The target is the Smr domain-containing protein from a Gemmatimonadota bacterium, and the binder is a minibinder of 66 residues.

Target sequence: MSKRRKRISEVAPKTTPRLSGTARLLSEIPTDRLDLHGLSAREAEVRVRHFLERHVRSSQGRVVHIITGKGTHSDGPAVLPGLVNGLLCGEFGQNVAEYAGLVGGGAIAVRIEG
Starting binder sequence: SPDEEEEYRNMKKLAEAVNANGGYVPPFVYRKEKGEKPVKGAVKLSKDDVDYIRAYVEQYEKERNQ

In silico complex, binder last:
């Protein structure tokens, strides 16, 4: 019989508080992911809007990831990260508690308000 | 489990970024905290968060290698 395993977060040092703020946002397992890489800006906008509309109703307090892919920094600014940022701080600003780019780039972690 | 492995991978990426950047995790495009305007730039993690992340990764890898 295998030993029942506690969540790995429970092995933290005794005096260390649990993760806070951005560290928690970036490490938390997302409840859903949307992959936009390779899409045009128009396709991506439609997909992101539909994705966020669903999750603002059903996923309050939860984290989702929006995968944008990396632009090449030698060719100019990446379109999809800017597009997603505009939606998160604009149209969905009241419904998004926090967001930040994942380590390594190519995706954005989003905590839904609630 | 798949959830535990994903959590480890996320923590490992944080640990590597912190080690490479002197305690900072670069949010590579955009960052917003509640009640704040979006900003671009690195985020300094607290010493407590860095210690937690490192301990978590070390313990996970130790158990995995047994």
């Amino acid at each position: 019989m295998s030993k029942r395993r506690k969540r790995i977060s429970e092995v933290a040092p005794k005096t260390t508080p649990r993760l806070s703020g951005t560290a928690r946002l970036l490490s938390e397992i997302p409840t859903d992911r949307l992959d936009l890489h390779g899409l045009s800006a128009r396709e991506a906008e439609v997909r992101v809007r539909h994705f966020l509309e669903r999750h603002v109703r059903s996923s309050q307090g939860r984290v989702v990831h929006i995968i944008t892919g990396k632009g090449t920094h030698s060719d100019g600014p990446a379109v999809l990260p800017g597009l997603v940022n505009g939606l998160l701080c604009g149209e969905f600003g009241q419904n998004v508690a926090e967001y930040a780019g994942l380590v390594g780039g190519g995706a954005i972690a989003v905590r839904i308000e609630g | 489990s798949p959830d535990e492995e994903e959590e480890y991978r996320n923590m490992k990426k944080l640990a590597e970024a912190v080690n490479a950047n002197g305690g900072y995790v670069p949010p590579f495009v955009y960052r917003k905290e509640k009640g704040e305007k979006p900003v671009k730039g690195a985020v300094k993690l607290s010493k407590d968060d860095v210690d937690y992340i490192r301990a978590y990764v070390e313990q996970y890898e130790k158990e995995r290698n047994q």

Every structure and every outcome described here was computed by a model; none was measured in a laboratory.

The first variant was R31K. R31 sat on the binder's first strand, where its side chain lay against A100 of the target. With R31K introduced, the affinity of the binder for the target was predicted to hold steady, so the starting design was kept. K31 hydrogen-bonded to the target's backbone at G93 and V96, paired backbone to backbone with Y99 and rested on that tyrosine. Lysine is also long and positively charged, which probably explains why the swap was tolerated.

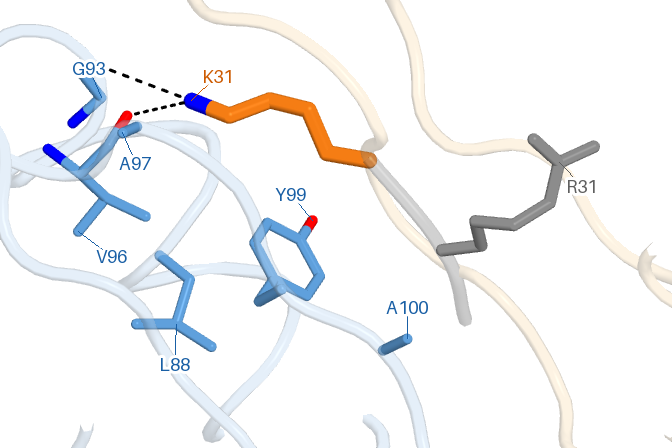
Close-up of R31K near target residues G93, V96, Y99 and A100, with the old side chain in gray, the new one in orange and the target's residues in blue. Each close-up shows one of several predicted models, with close polar atoms joined by dashes; the text goes by what most predictions agree on, which may be fewer bonds.

The next variant was R31S/A55L. R31 was again the strand residue against the target's A100, while A55, on the binder's second helix, had no steady contact with the target. Should the binder carry R31S/A55L, its affinity for the target was predicted to fall, and the starting design stayed in place. The model could not settle on a reliable placement for this variant, so there are no contacts to interpret. Serine is short and uncharged, which may have hurt at position 31, but A55L could equally have contributed.

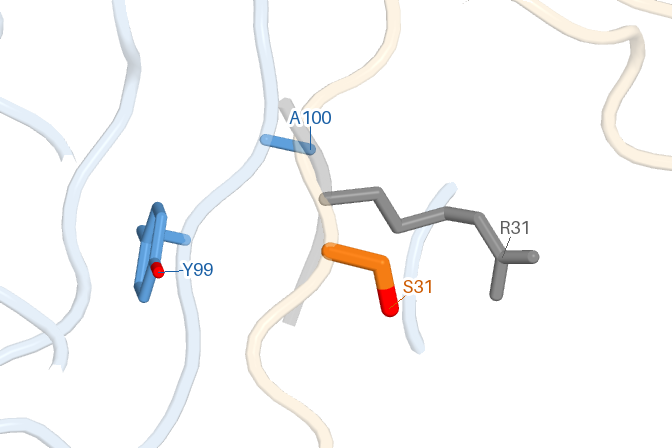
Close-up of R31S near target residues Y99 and A100.

Q59N came next. Q59 lay on the binder's second helix and made no steady contact with the target. Per the model, Q59N probably did not alter affinity for the target, and the starting design was kept. N59 made no steady contact either. Elsewhere, the binder's V29 gained a contact with the target's G101 and its A17 lost one with V103. Shortening a polar side chain that touches nothing would be expected to matter little.

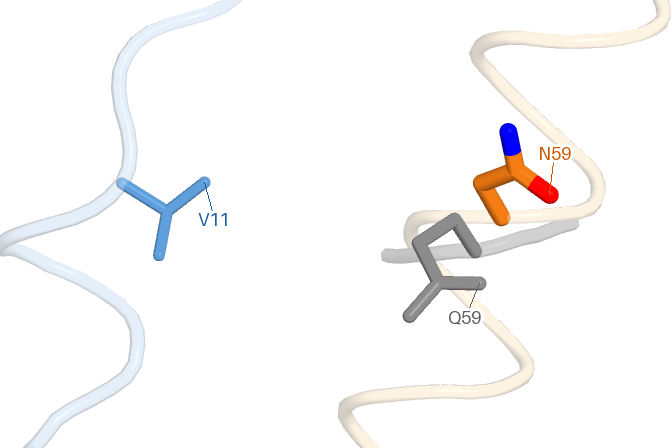
Close-up of Q59N near target residue V11.

Y30H changed another residue of the binder's first strand. Y30 packed against P81, G82 and N85 of the target. With Y30H introduced, the affinity of the binder for the target was predicted to rise, and H30 was carried forward. H30 left those three residues and settled on the target's A100. Around it, the binder's V29 and R31 formed backbone-to-backbone hydrogen bonds with G101 and Y99 of the target, and K34 came to rest on E113. The smaller ring of histidine may have let the strand lie closer to the target.

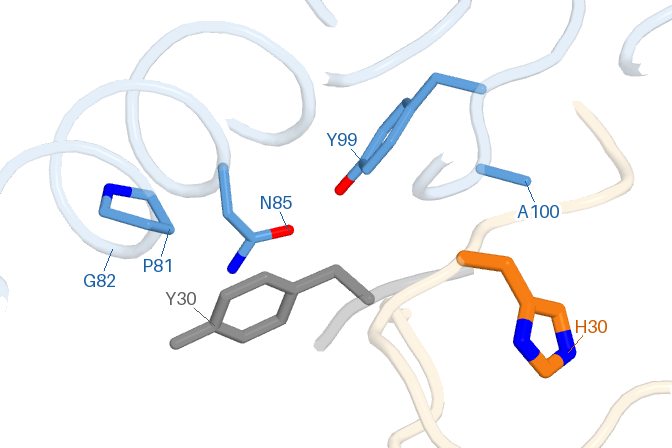
Close-up of Y30H near target residues P81, N85, Y99 and A100.

P27A followed, in the loop just before that strand. P27 had no steady contact with the target. Should the binder carry P27A, its affinity for the target was predicted to fall, so the best design so far was unchanged. The whole pose shifted. A27 only grazed the target's G101, while the binder's F28 moved onto Y99 and I108 and took up a backbone pairing with G101. In exchange, V29 lost its own pairing with G101, H30 left A100, and R31 lost its hydrogen bond to the backbone of G93. Those losses probably outweighed what F28 gained.

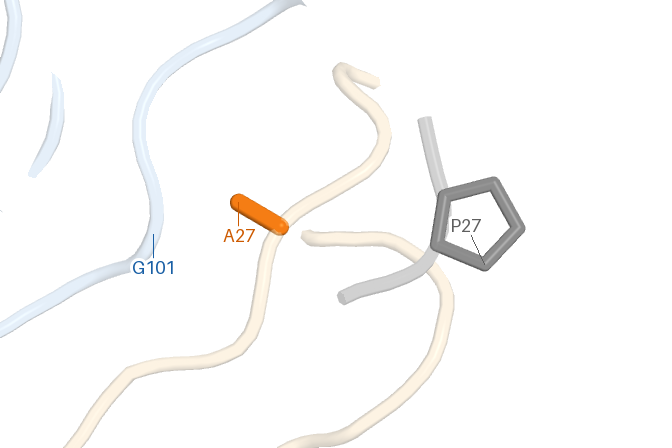
Close-up of P27A near target residue G101, with the old binder laid onto the new pose.

The variant F28P/K32N altered two loop residues of the binder. F28 had a light contact with the target's G101, and K32 had light contacts with T22, A97 and E98. Per the model, F28P/K32N probably lowered affinity for the target by a large margin, and the best design so far stood. No dependable pose emerged, so the new contacts are unknown. The first substitution removed an aromatic ring and the second a positive charge; either loss could be responsible.

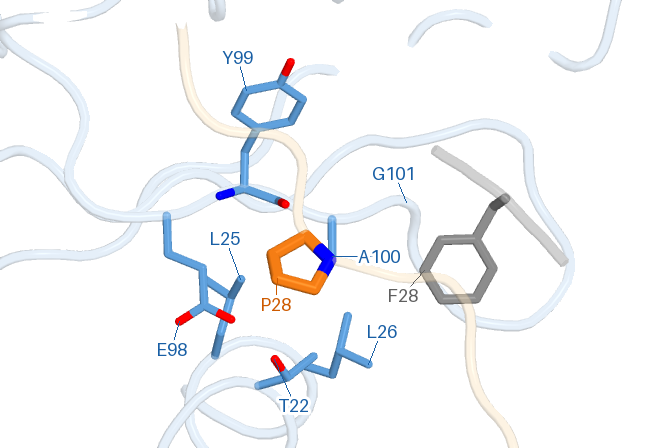
Close-up of F28P near target residues L26, Y99, A100 and G101, with the variant laid onto the earlier design's pose.

E7Y/E33K was then tried. E7, on the binder's first helix, packed against the target's I29, and E33, in a loop, lightly touched A97. With E7Y/E33K introduced, the affinity of the binder for the target was predicted to rise sharply, and both substitutions were carried forward. Y7 covered S27 as well as I29, while K33 still only brushed A97. The binder's Y52 also reached R18, though M11 let go of S27. A large aromatic ring should suit greasy I29 better than a charged glutamate does, but the two substitutions were not separated.

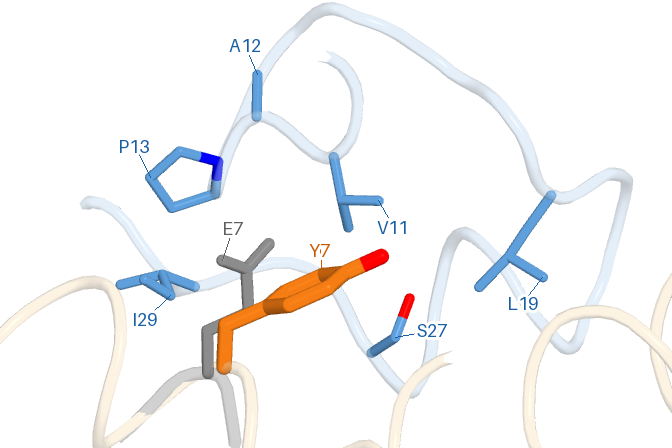
Close-up of E7Y near target residues S27 and I29.

In L14F/K33E, the first substitution fell on helix 1 and the second returned position 33 to glutamate. L14 packed against L26 and S27 of the target, and K33 lightly touched A97. Should the binder carry L14F/K33E, its affinity for the target was predicted to fall steeply, so L14 and K33 stayed. F14 reached more of the target, touching A23, L26, S27 and V103, while E33 still grazed A97. However, the binder's D3, N10 and K13 lost their packing on I29, S27 and V103 respectively. The bulkier phenylalanine may have crowded its neighbors, although the charge reversal at 33 could also have contributed.

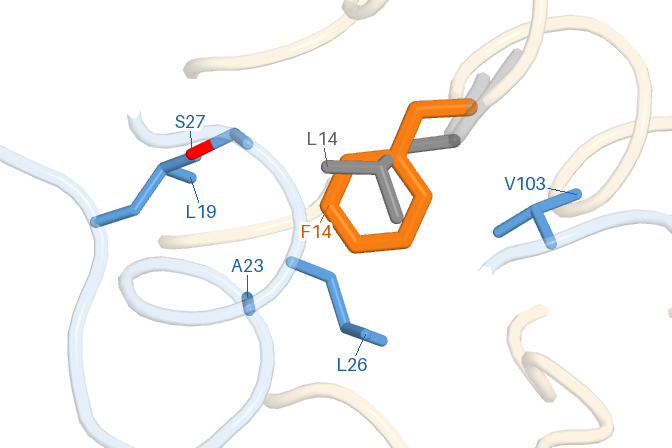
Close-up of L14F near target residues A23, L26, S27 and V103.

K13F also changed helix 1. K13 lay against the target's V103. Per the model, K13F probably lowered affinity for the target, and K13 was kept. F13 rested on the same valine, and no other contact changed, so the contacts do not explain the drop.

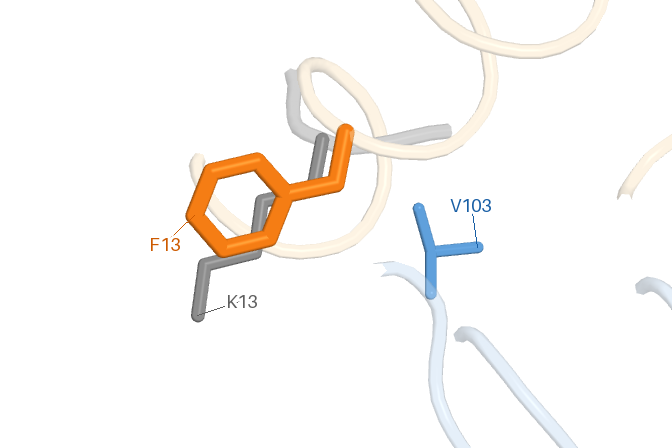
Close-up of K13F near target residue V103.

E16I/D49N touched both helices. E16, on helix 1, had no steady contact with the target. D49, on helix 2, packed on L19 and A23 and hydrogen-bonded to S20, both to its side chain and to its backbone. With E16I/D49N introduced, the affinity of the binder for the target was predicted to rise, and both substitutions were carried forward. N49 kept every one of those contacts, and I16 still touched nothing steadily. The binder's D3 and A17 even lost contacts, with I29 and V103. Both substitutions removed a negative charge, but the contacts do not show why that would help, or which one mattered.

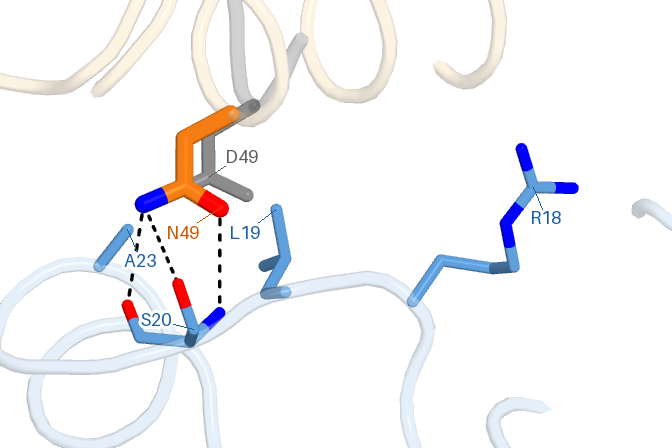
Close-up of D49N near target residues L19, S20 and A23.

M11Q/Y52F again paired the two helices. M11 packed on the target's L19, and Y52 on R18 and L19. Should the binder carry M11Q/Y52F, its affinity for the target was predicted to fall by a wide margin, so the best design so far held its place. Q11 hydrogen-bonded to S27 instead of covering L19. F52 kept R18 and L19 and added V11. Elsewhere, the binder's K34 gained a backbone pairing with A97, and L14 lost S27. Polar glutamine is a poorer partner for greasy L19 than methionine, which may be part of the cause, but Y52F was not tested alone.

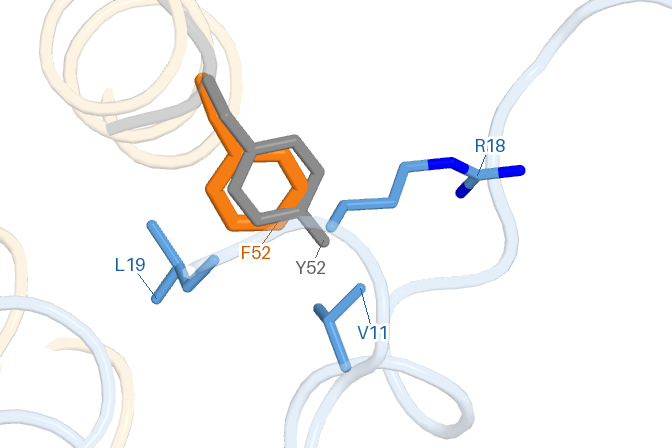
Close-up of Y52F near target residues V11, R18 and L19.

R31I/Q66D returned to the strand. By now R31 hydrogen-bonded to the backbone of G93 and V96, paired with the backbone of Y99 and packed on that residue. Q66, at the binder's tail, touched nothing steadily. Per the model, R31I/Q66D probably lowered affinity for the target by a large margin, and R31 was kept. I31 packed only on A100, and D66 remained without a steady contact. The binder's P27 also came off G101, and F28 came off P81 and I108. Isoleucine's side chain cannot hydrogen-bond, which probably cost the strand its hold, though Q66D came along with it.

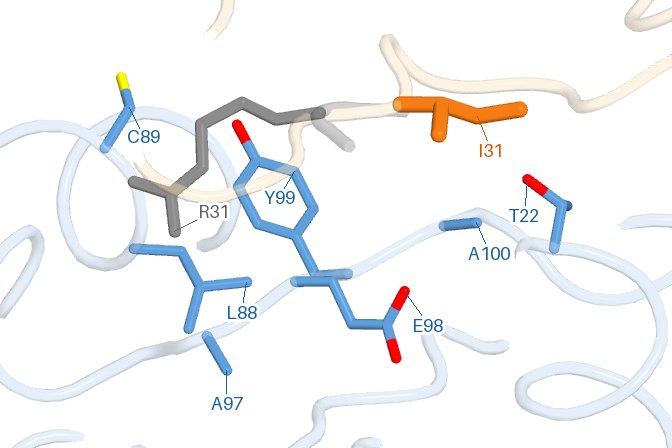
Close-up of R31I near target residues C89, E98, Y99 and A100.

N10Q/Q59I was the next pair. N10, on helix 1, packed on the target's S27 and hydrogen-bonded to its backbone; Q59, on helix 2, had no steady contact. With N10Q/Q59I introduced, the affinity of the binder for the target was predicted to drop a long way, so the best design so far remained. Q10 still packed on S27 but lost the hydrogen bond. I59 gained R7, I8 and V11, the binder's V25 gained V103, and Y56 gained A12, while F28 lost I108. The missing hydrogen bond is one plausible cause; the added contacts did not make up the difference.

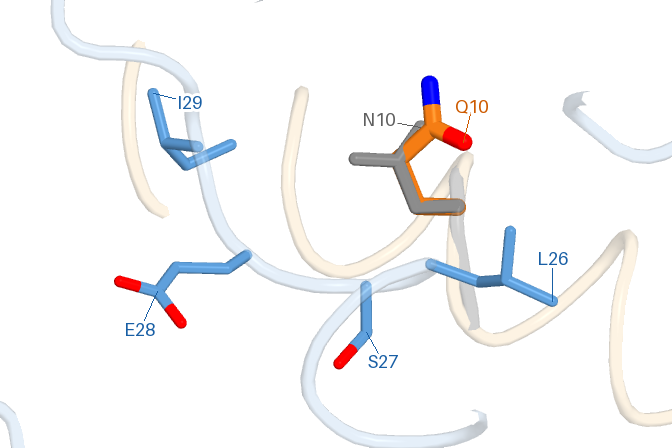
Close-up of N10Q near target residues L26, S27, E28 and I29.

P38H was a single substitution in a binder loop. P38 packed against N85 and C89 of the target. Should the binder carry P38H, its affinity for the target was predicted to fall far, and P38 was retained. H38 kept C89 but not N85. The binder's V29 gained A100 and H30 gained Y99, yet Y7 lost I29, F28 lost P81, and V29 lost its backbone pairing with G101. Histidine is larger and more polar than proline, and its fit here may have disturbed those distant contacts.

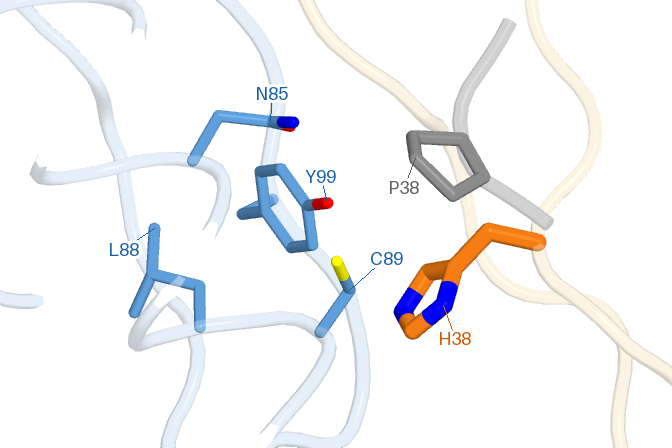
Close-up of P38H near target residues N85, L88, C89 and Y99.

K32Y/E63I combined a loop residue with one near the end of helix 2. K32 lightly touched the target's T22, A97 and E98, and E63 packed on K6. Per the model, K32Y/E63I probably lowered affinity for the target greatly, and neither substitution was kept. Y32 hydrogen-bonded to T22 and packed on T22 and A100, while I63 stayed on K6. The binder's L45 and Y52 gained T22 and P13. More contact did not mean a better prediction. One possible reason is that isoleucine cannot offer the negative charge that glutamate presents to positively charged K6.

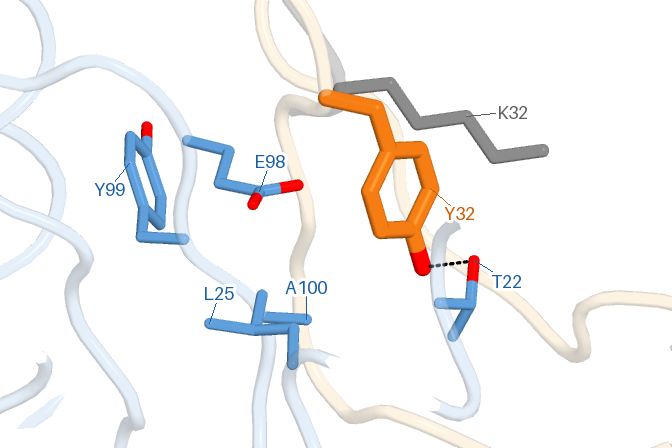
Close-up of K32Y near target residues T22, E98, Y99 and A100.

Y7N/E63W tested position 63 again, together with position 7. Y7 packed on S27 and I29 of the target, and E63 on K6. With Y7N/E63W introduced, the affinity of the binder for the target was predicted to fall heavily, so Y7 and E63 stayed. N7 made only faint contact with S27 and I29, and W63 moved to E10 and A12. The small polar asparagine gave up the ring that covered I29, and tryptophan gave up the charge near K6; both losses may have counted.

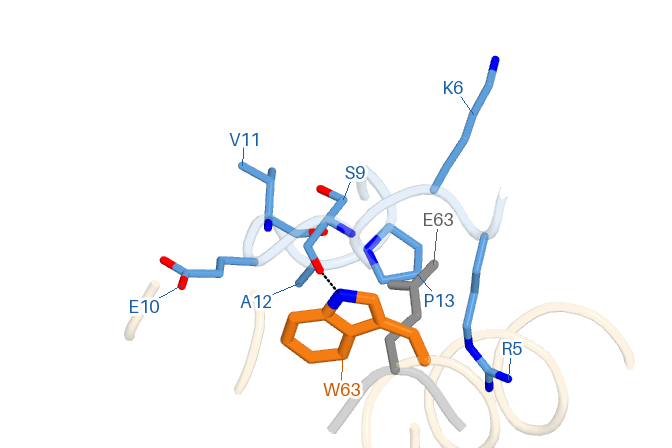
Close-up of E63W near target residues K6, E10, V11 and A12.

H30L/K34T changed the strand and the loop after it. H30 packed on the target's A100; K34 packed on Q94 and E113 and formed a salt bridge with E113. Should the binder carry H30L/K34T, its affinity for the target was predicted to fall by a large amount, and the best design so far was unchanged. L30 only skimmed T22, Y99 and A100. T34 packed on G93 and Q94 and hydrogen-bonded to the backbone of G93. The binder's R31 gained C89 but lost its hydrogen bond to G93, while P27 lost G101 and F28 lost P81. Uncharged threonine cannot form the salt bridge with E113, a likely part of the loss.

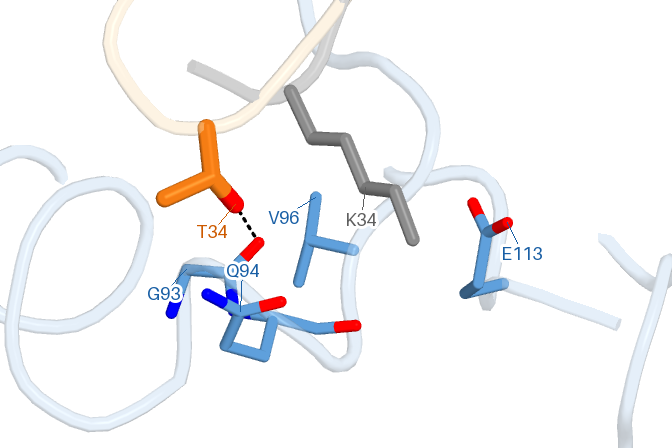
Close-up of K34T near target residues G93, Q94 and E113.

P27Q/G35D altered two loop positions of the binder. P27 packed on A100 and G101 of the target, and G35 lightly touched Q94. Per the model, P27Q/G35D probably did not alter affinity for the target, and the best design so far was left as it was. Q27 hydrogen-bonded to the backbone of G101, D35 still brushed Q94, and the binder's V29 gained Y99. The new hydrogen bond may have compensated for the lost proline packing.

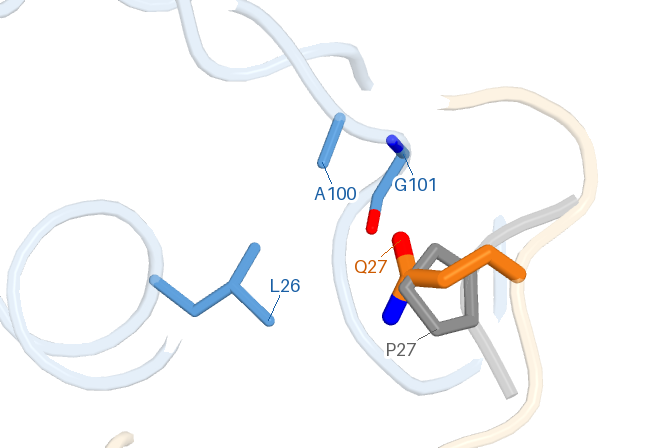
Close-up of P27Q near target residues L26, A100 and G101.

The overall best was therefore the design carrying E7Y, E16I, Y30H, E33K and D49N, with a predicted affinity far above that of the starting binder and a confidently modelled interface.

Final binder sequence: SPDEEEYYRNMKKLAIAVNANGGYVPPFVHRKKKGEKPVKGAVKLSKDNVDYIRAYVEQYEKERNQ

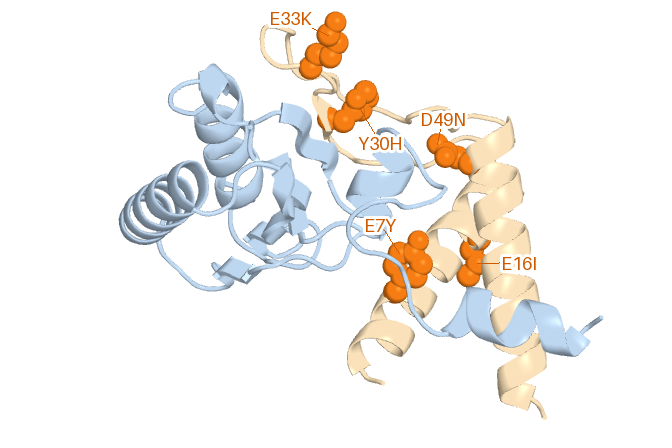
The whole final complex, with the target in pale blue, the binder in pale orange and the side chains that differ from the start shown as orange spheres.

What does this target want from a binder? On helix 1, the predictions favor a large aromatic residue at position 7 over S27 and I29, asparagine at 10 to hydrogen-bond to the backbone of S27, and greasy M11 and L14 over L19 and L26. The evidence at all four comes from paired substitutions, so it is suggestive only. Lysine at 13 is favored over phenylalanine for reasons the contacts do not reveal.

Along the strand and its loops, the predictions favor a long, positively charged residue at 31: lysine matched arginine, while the variants with serine or isoleucine did worse. They favor histidine over tyrosine at 30, and proline at 38. Lysine at 34, facing E113, and the aromatic F28 also look valuable, though neither was tested alone. Position 27 is less strict, since glutamine was tolerated in a pair but alanine was not.

On helix 2, asparagine at 49 keeps the hydrogen bonds to S20, Y52 covers R18 and L19, and a negative charge at 63 appears to suit K6. What the predictions advise against is trading these charged or hydrogen-bonding side chains for greasy ones, or judging a substitution by how many new contacts it makes: several variants gained contacts and were still predicted to bind far less well.